Nanobody variants against a Bacteroidota helix-turn-helix protein

A methionine on a helix stands out in this site on the target, a helix-turn-helix protein from Bacteroidota. The starting nanobody meets it with both its CDR2 and CDR3 binding loops.

Target sequence: MTILEIGDVMRKRRESLHLKQEDLSEMSGVGIKTIHLIEKGEGNPSYETLIKLFTILGMELIAKIKTIN

Starting nanobody: EVQLLESGGGEVQPGGSLRLSCAASGFTLSDYPMSWYRQAPGKQREWVSTIYSGGSTRYAESVKGRFTISRDNAKNTLYLQMSSLRAEDTAVYYCAKGGVYSRGGGLVYPPDYWGQGTLVTVKP

The predicted pose of the binder on its target:
């Protein structure tokens, strides 16, 4: 997944849960400006930052081994 | 393996205080929402309080001002400080990993892991 795709999934999940960016910021401890940039597909969020956001949104990061044909 | 182990329950007089502990293993407690629930005899399990990864807290109206949720990240332990206890607080108290509640108290999504519970009895 690209950072643009991660941002889009995160935004859609947040909206489906009826949470504002402000709510997510308060719960996660991540700055609202950082959340905004991530959701726009910008920035370079750390693993720690993504985990803080994802654990509020009920999301997880998964590393998959590619299948080579 | 996620494990949650509650302790600190017991009998207490009305108006008394107790501190519940929940030792967590298999994950970093401070990365997740952590919640306390309780279940009185013959009743459904009800939400008590949540502390989020960022440190913000939420409380059920019935315990607001009397209970305080906290954590010690170095010990990977969740706490519930209970004061001004009443007979209606008698229940088995559960530690839970997860639980996200809106500002209005509505459930956003539930916990995915639960402890075994610790009994709190407030004598009449």
């Amino acid at each position: 997944m690209t950072i643009l795709e991660i941002g889009d999934v995160m935004r859609k999940r947040r909206e489906s849960l009826h949470l504002k960016q402000e709510d997510l910021s308060e719960m996660s401890g991540v700055g609202i400006k950082t959340i905004h940039l991530i959701e726009k597909g910008e920035g370079n969020p750390s693993y720690e930052t993504l985990i803080k956001l994802f654990t509020i949104l009920g999301m997880e990061l998964i590393a998959k081994i590619k299948t080579i044909n | 393996e996620v494990q949650l182990l509650e302790s600190g329950g017991g009998e207490v007089q009305p108006g008394g205080s107790l501190r519940l502990s929940c030792a967590a293993s298999g994950f970093t407690l401070s990365d997740y929402p952590m919640s306390w629930y309780r279940q009185a005899p013959g009743k459904q399990r009800e939400w008590v309080s949540t502390i989020y990864s960022g440190g913000s807290t939420r409380y059920a109206e019935s315990v607001k001002g009397r209970f305080t949720i906290s954590r010690d990240n170095a010990k990977n332990t969740l706490y519930l400080q209970m004061s001004s206890l009443r007979a209606e607080d008698t229940a088995v108290y559960y530690c839970a990993k997860g639980g996200v509640y809106s500002r209005g108290g509505g459930l956003v999504y539930p916990p995915d892991y639960w402890g075994q519970g610790t009994l709190v009895t407030v004598k009449p």

All structures here are predicted, and each verdict on binding is computed from them rather than measured. Numbering runs sequentially along each chain, without an antibody scheme. Every replacement is in the nanobody, and each variant is compared with the parent, the best design so far.

Q: What does p.Arg58Tyr do in CDR2?

A: It is predicted to diminish binding. Arg58 forms a salt bridge with target Glu26, and with tyrosine the complex cannot be modelled reliably. Whether the lost charge or the added ring is responsible remains unclear.

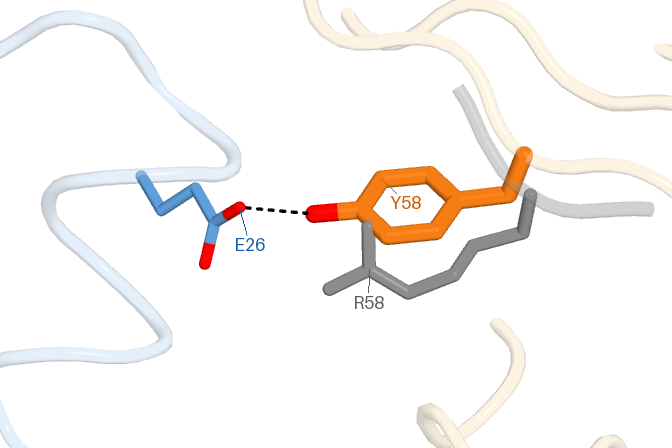
Replacement p.Arg58Tyr beside target Glu26, with the old side chain in gray, the new one in orange and target residues in blue. Each close-up shows one of several predicted models, with close polar atoms joined by dashes; the text follows the consensus of the predictions, so the two can differ.

Q: How does p.Tyr52Ile + p.Ser56Arg fare in the same loop?

A: Affinity is expected to be sharply reduced. In the parent, Tyr52 rests against target Met27 and Ile56, while Ser56 touches target Glu26 and hydrogen-bonds to its backbone. The variant has no dependable binding geometry, and the effects of removing the ring and enlarging the serine cannot be separated.

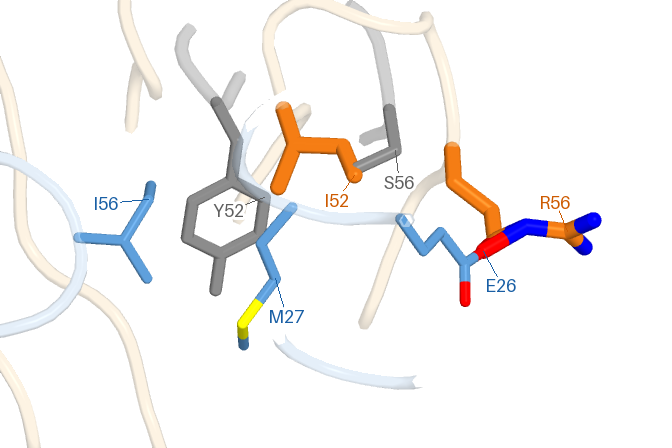
Replacements p.Tyr52Ile + p.Ser56Arg with target Glu26, Met27 and Ile56.

Q: What follows from p.Ser53Leu, also in CDR2?

A: It is predicted to boost binding, and this variant becomes the parent. Serine only grazes the target, whereas leucine lies against target Ser28, Lys52 and Thr55 and makes a main-chain hydrogen bond with the backbone of Met27. The larger nonpolar side chain probably fills space between the helices. That seems to outweigh losses in CDR1, where Asp31 gives up contact with target Ile51 and a hydrogen bond to Thr55, and Pro33 loosens from that threonine.

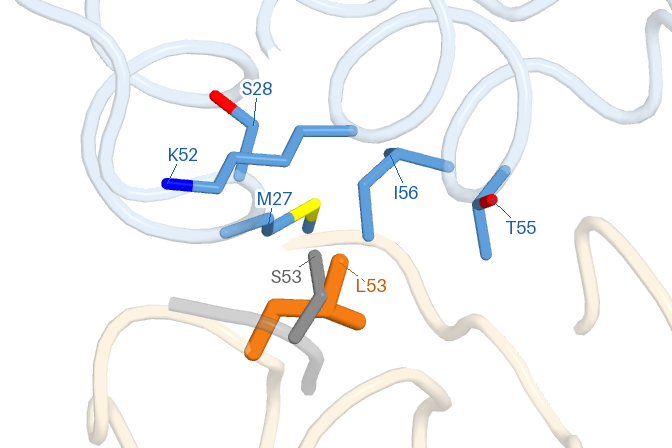
Replacement p.Ser53Leu among target Met27, Ser28, Lys52 and Thr55.

Q: What is the effect of p.Pro33Asn in CDR1?

A: The change is expected to reduce affinity. Both residues merely brush target Thr55 and Ile56, but nanobody Leu53 loses its backbone bond to target Met27 and gains contact with Ile56. Proline's rigidity may help position the neighboring loop.

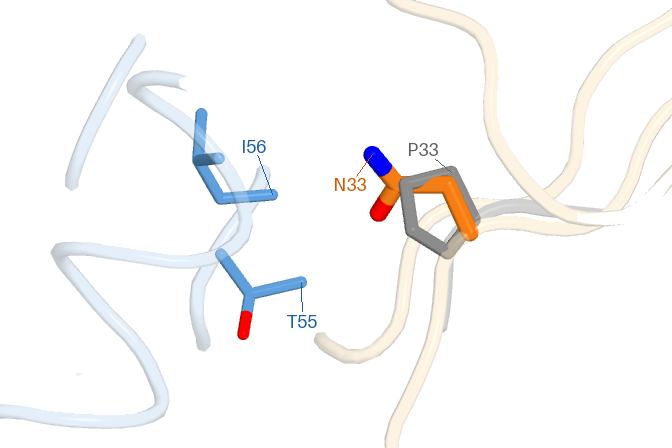
Replacement p.Pro33Asn near target Thr55 and Ile56.

Q: How does p.Leu53Val compare with the parent?

A: Predicted binding is greatly diminished. Valine keeps the backbone bond to target Met27 and the contact with Ser28, but loses Lys52 and Thr55. It is apparently too short to reach the second helix.

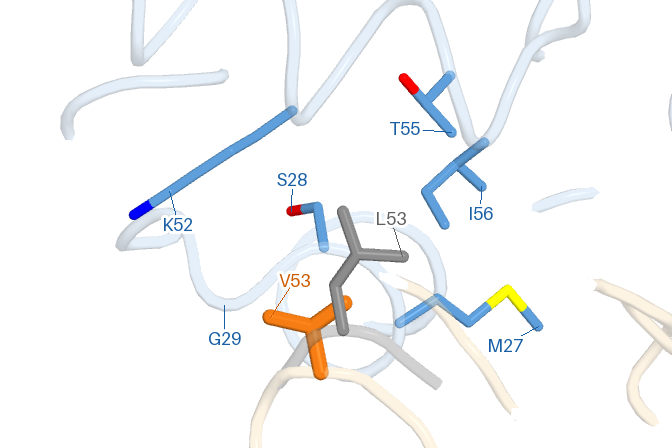
Replacement p.Leu53Val with target Met27, Ser28, Lys52 and Thr55.

Q: What happens with p.Asp31Leu in CDR1?

A: Reduced affinity is expected. Aspartate in this parent and leucine in the variant both make only glancing contact with target Thr55, so the contacts do not explain the result.

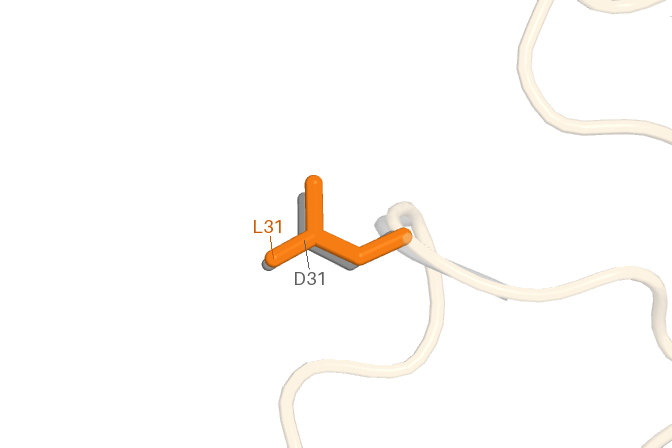
Replacement p.Asp31Leu, with no target residue near enough to draw.

Q: What does p.Leu53Gln + p.Ser56Lys do in CDR2?

A: The pair is predicted to diminish binding. Gln53 touches target Ser28 and Ile56 and hydrogen-bonds to the backbone of Lys52, but lacks leucine's bond to Met27. Lys56 still lies against target Glu26 without serine's hydrogen bond, and Arg103 in CDR3 loses its salt bridge to that glutamate. Neither replacement can be blamed alone.

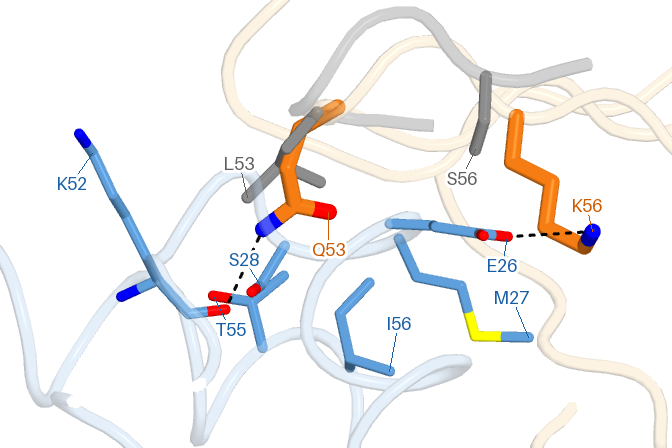
Replacements p.Leu53Gln + p.Ser56Lys with target Glu26, Met27, Ser28, Lys52 and Ile56.

Q: How does p.Gly54His fare in CDR2?

A: It is expected to reduce affinity. Glycine's main chain hydrogen-bonds to that of target Met27. Histidine trades this bond for contact with target Gly29, and nanobody Leu53 parts from target Ser28. The bulky ring may push the loop out of place.

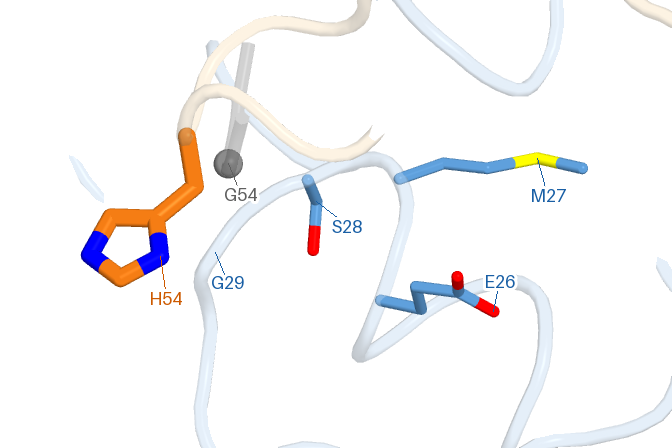
Replacement p.Gly54His beside target Met27, Ser28 and Gly29.

Q: What comes of p.Tyr109Arg in CDR3?

A: Enhanced affinity is expected, so the replacement is carried forward. In this parent, tyrosine contacts only target Gly58. Arginine lies along target Leu17, Leu57 and Gly58 and hydrogen-bonds to the backbone of Thr55. Its long, flexible chain and hydrogen-donating tip seem to compensate for the like charge of target Arg13 nearby.

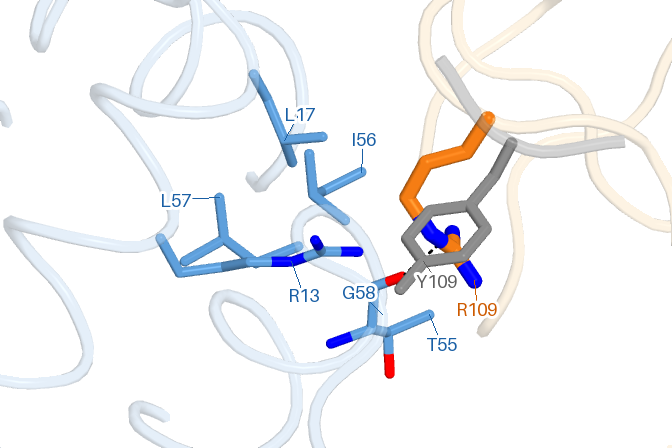
Replacement p.Tyr109Arg among target Arg13, Leu17, Thr55, Leu57 and Gly58.

Q: And p.Arg109Phe at the same position?

A: This variant is predicted to diminish binding. Phenylalanine removes the charge conflict and sits against target Arg13, Leu57 and Gly58, but loses Leu17 and the bond to Thr55. Reach and hydrogen bonding appear to matter more here than an aromatic surface.

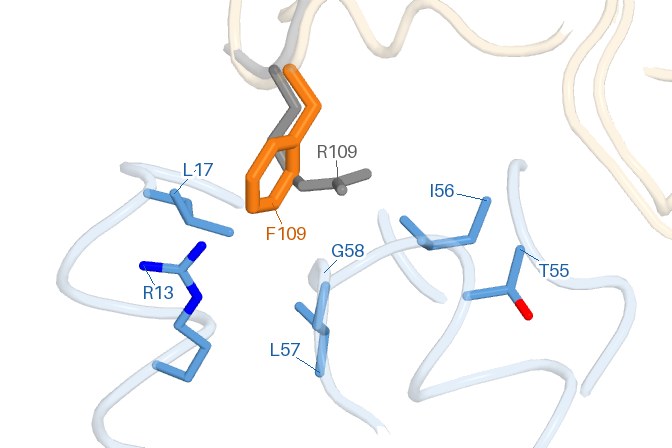
Replacement p.Arg109Phe with target Arg13, Leu17, Thr55, Leu57 and Gly58.

Q: What does p.Leu53Pro do in CDR2?

A: Affinity is expected to be reduced. Proline touches target Ile56 but gives up Ser28, Lys52, Thr55 and the backbone bond to Met27. Its ring constrains the main chain and leaves no amide hydrogen, either of which could disturb the fit.

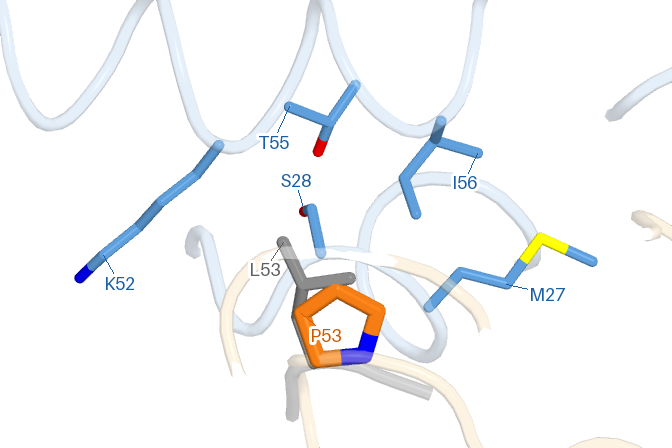
Replacement p.Leu53Pro near target Met27, Ser28, Lys52, Thr55 and Ile56.

Q: How does p.Val108Met in CDR3 compare?

A: The prediction is diminished binding. Valine nestles against target Leu17 and Leu19, while methionine retains only Leu19. A compact, branched side chain may suit this nonpolar patch better than a long, flexible one.

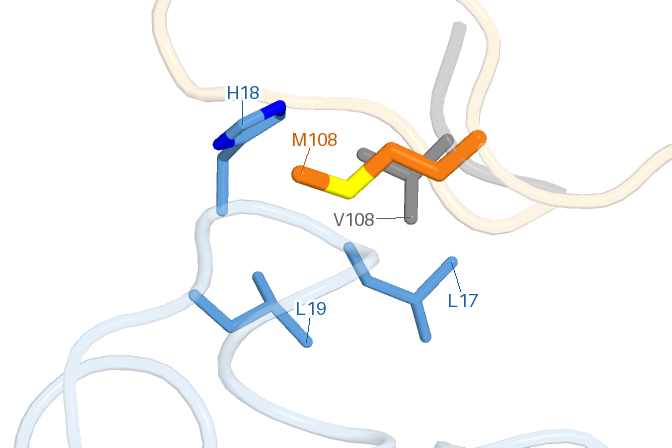
Replacement p.Val108Met beside target Leu17, His18 and Leu19.

Q: What is the effect of p.Leu53Trp in CDR2?

A: It is predicted to diminish binding severely. With leucine, the loop bonds to target Met27 and fits against Ser28, Lys52 and Thr55. With tryptophan, no trustworthy arrangement emerges, suggesting that the double ring is too large for the space.

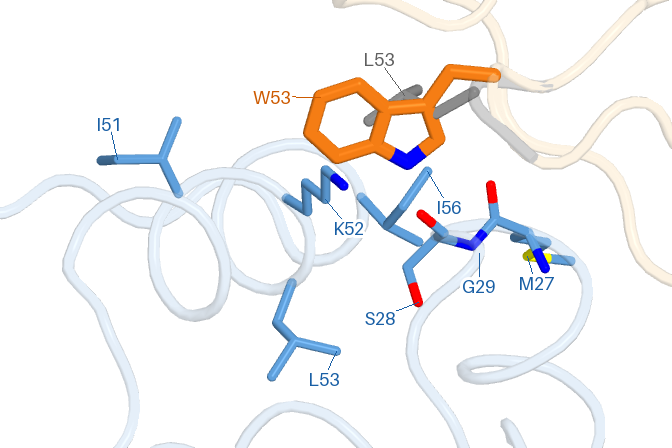
Nanobody replacement p.Leu53Trp with target Met27, Ser28, Ile51, Lys52 and Ile56.

Q: What happens with p.Gly54Ser + p.Arg58Asn in CDR2?

A: Together they are predicted to boost binding, and both pass into the parent. Ser54 keeps glycine's main-chain bond to target Met27 and adds hydrogen bonds to the backbone of Glu26 and Met27. Asn58 loses the salt bridge to target Glu26 and finds no lasting partner, while nanobody Arg109 gains a bond to the backbone of target Ile56. The small hydroxyl side chain plausibly helps, but neither replacement is tested alone.

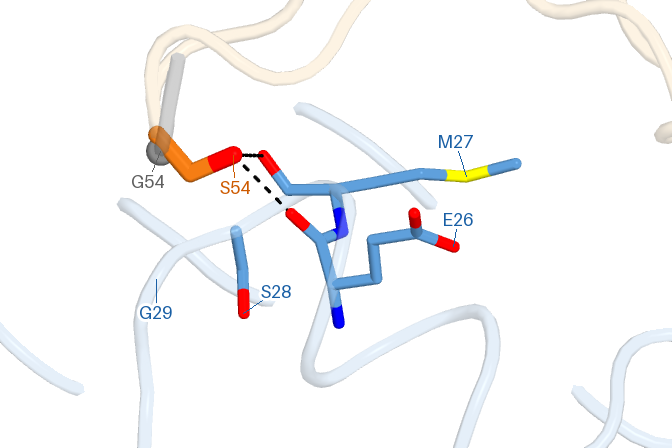
Replacement p.Gly54Ser beside target Glu26, Met27, Ser28 and Gly29.

Q: What follows from p.Tyr52Leu in the same loop?

A: A large reduction in affinity is expected. Tyrosine leans on target Met27, and the leucine variant cannot be placed with confidence. Aromatic rings often pair well with methionine, which may also bear on the earlier variant carrying Ile52.

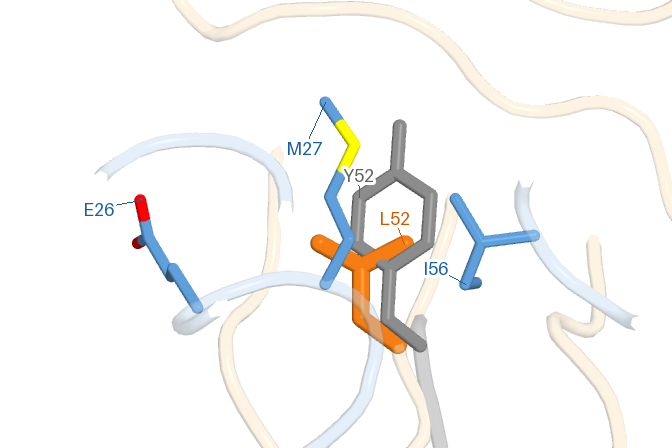
Replacement p.Tyr52Leu with target Glu26, Met27 and Ile56.

Q: How does p.Leu53Asp fare?

A: It is predicted to diminish binding markedly. In this parent, leucine bonds to the backbone of target Met27 and rests against Lys52, whereas aspartate scarcely reaches either. A short, charged group is probably costly to bury here, even near a lysine.

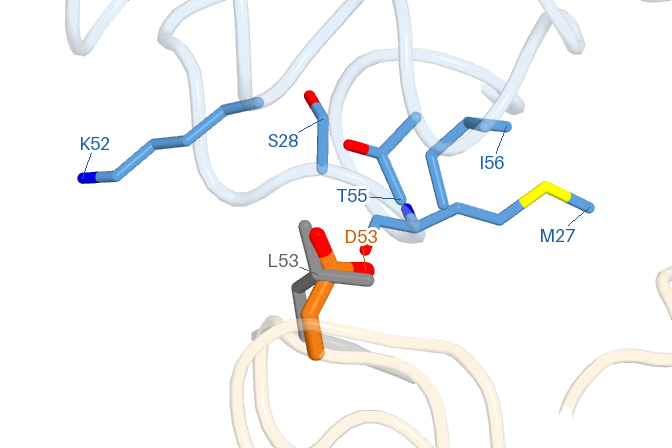
Replacement p.Leu53Asp near target Met27, Lys52, Thr55 and Ile56.

The best design overall carries p.Ser53Leu + p.Gly54Ser + p.Arg58Asn + p.Tyr109Arg. Its interface is modelled with confidence, and the combination is expected to enhance affinity greatly over the start.

Final nanobody: EVQLLESGGGEVQPGGSLRLSCAASGFTLSDYPMSWYRQAPGKQREWVSTIYLSGSTNYAESVKGRFTISRDNAKNTLYLQMSSLRAEDTAVYYCAKGGVYSRGGGLVRPPDYWGQGTLVTVKP

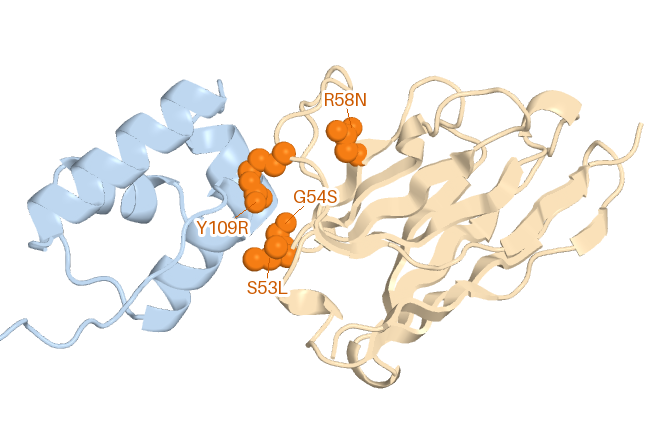
The whole final complex, with the target in pale blue, the nanobody in pale orange and side chains that differ from the start as orange spheres.

The predictions favor a binder that surrounds target Met27 and hydrogen-bonds to the target's backbone. In CDR2, that means an aromatic Tyr52, a medium-sized nonpolar Leu53 and probably small polar residues at 54 and 56. In CDR3, Val100 meets target Met27, compact Val108 covers target Leu17 and Leu19, and long, hydrogen-donating Arg109 reaches the backbone of target Thr55 and Ile56. In CDR1, Tyr32 rests on target Thr55, and Asp31 and Pro33 are preferred to the alternatives tried.

Salt bridges seem less important, since the final interface shows none. The predictions disfavor short, charged, rigid or oversized side chains at nanobody position 53, loss of the ring at 52, methionine at 108, and the aromatic rings tried at 54, 58 and 109.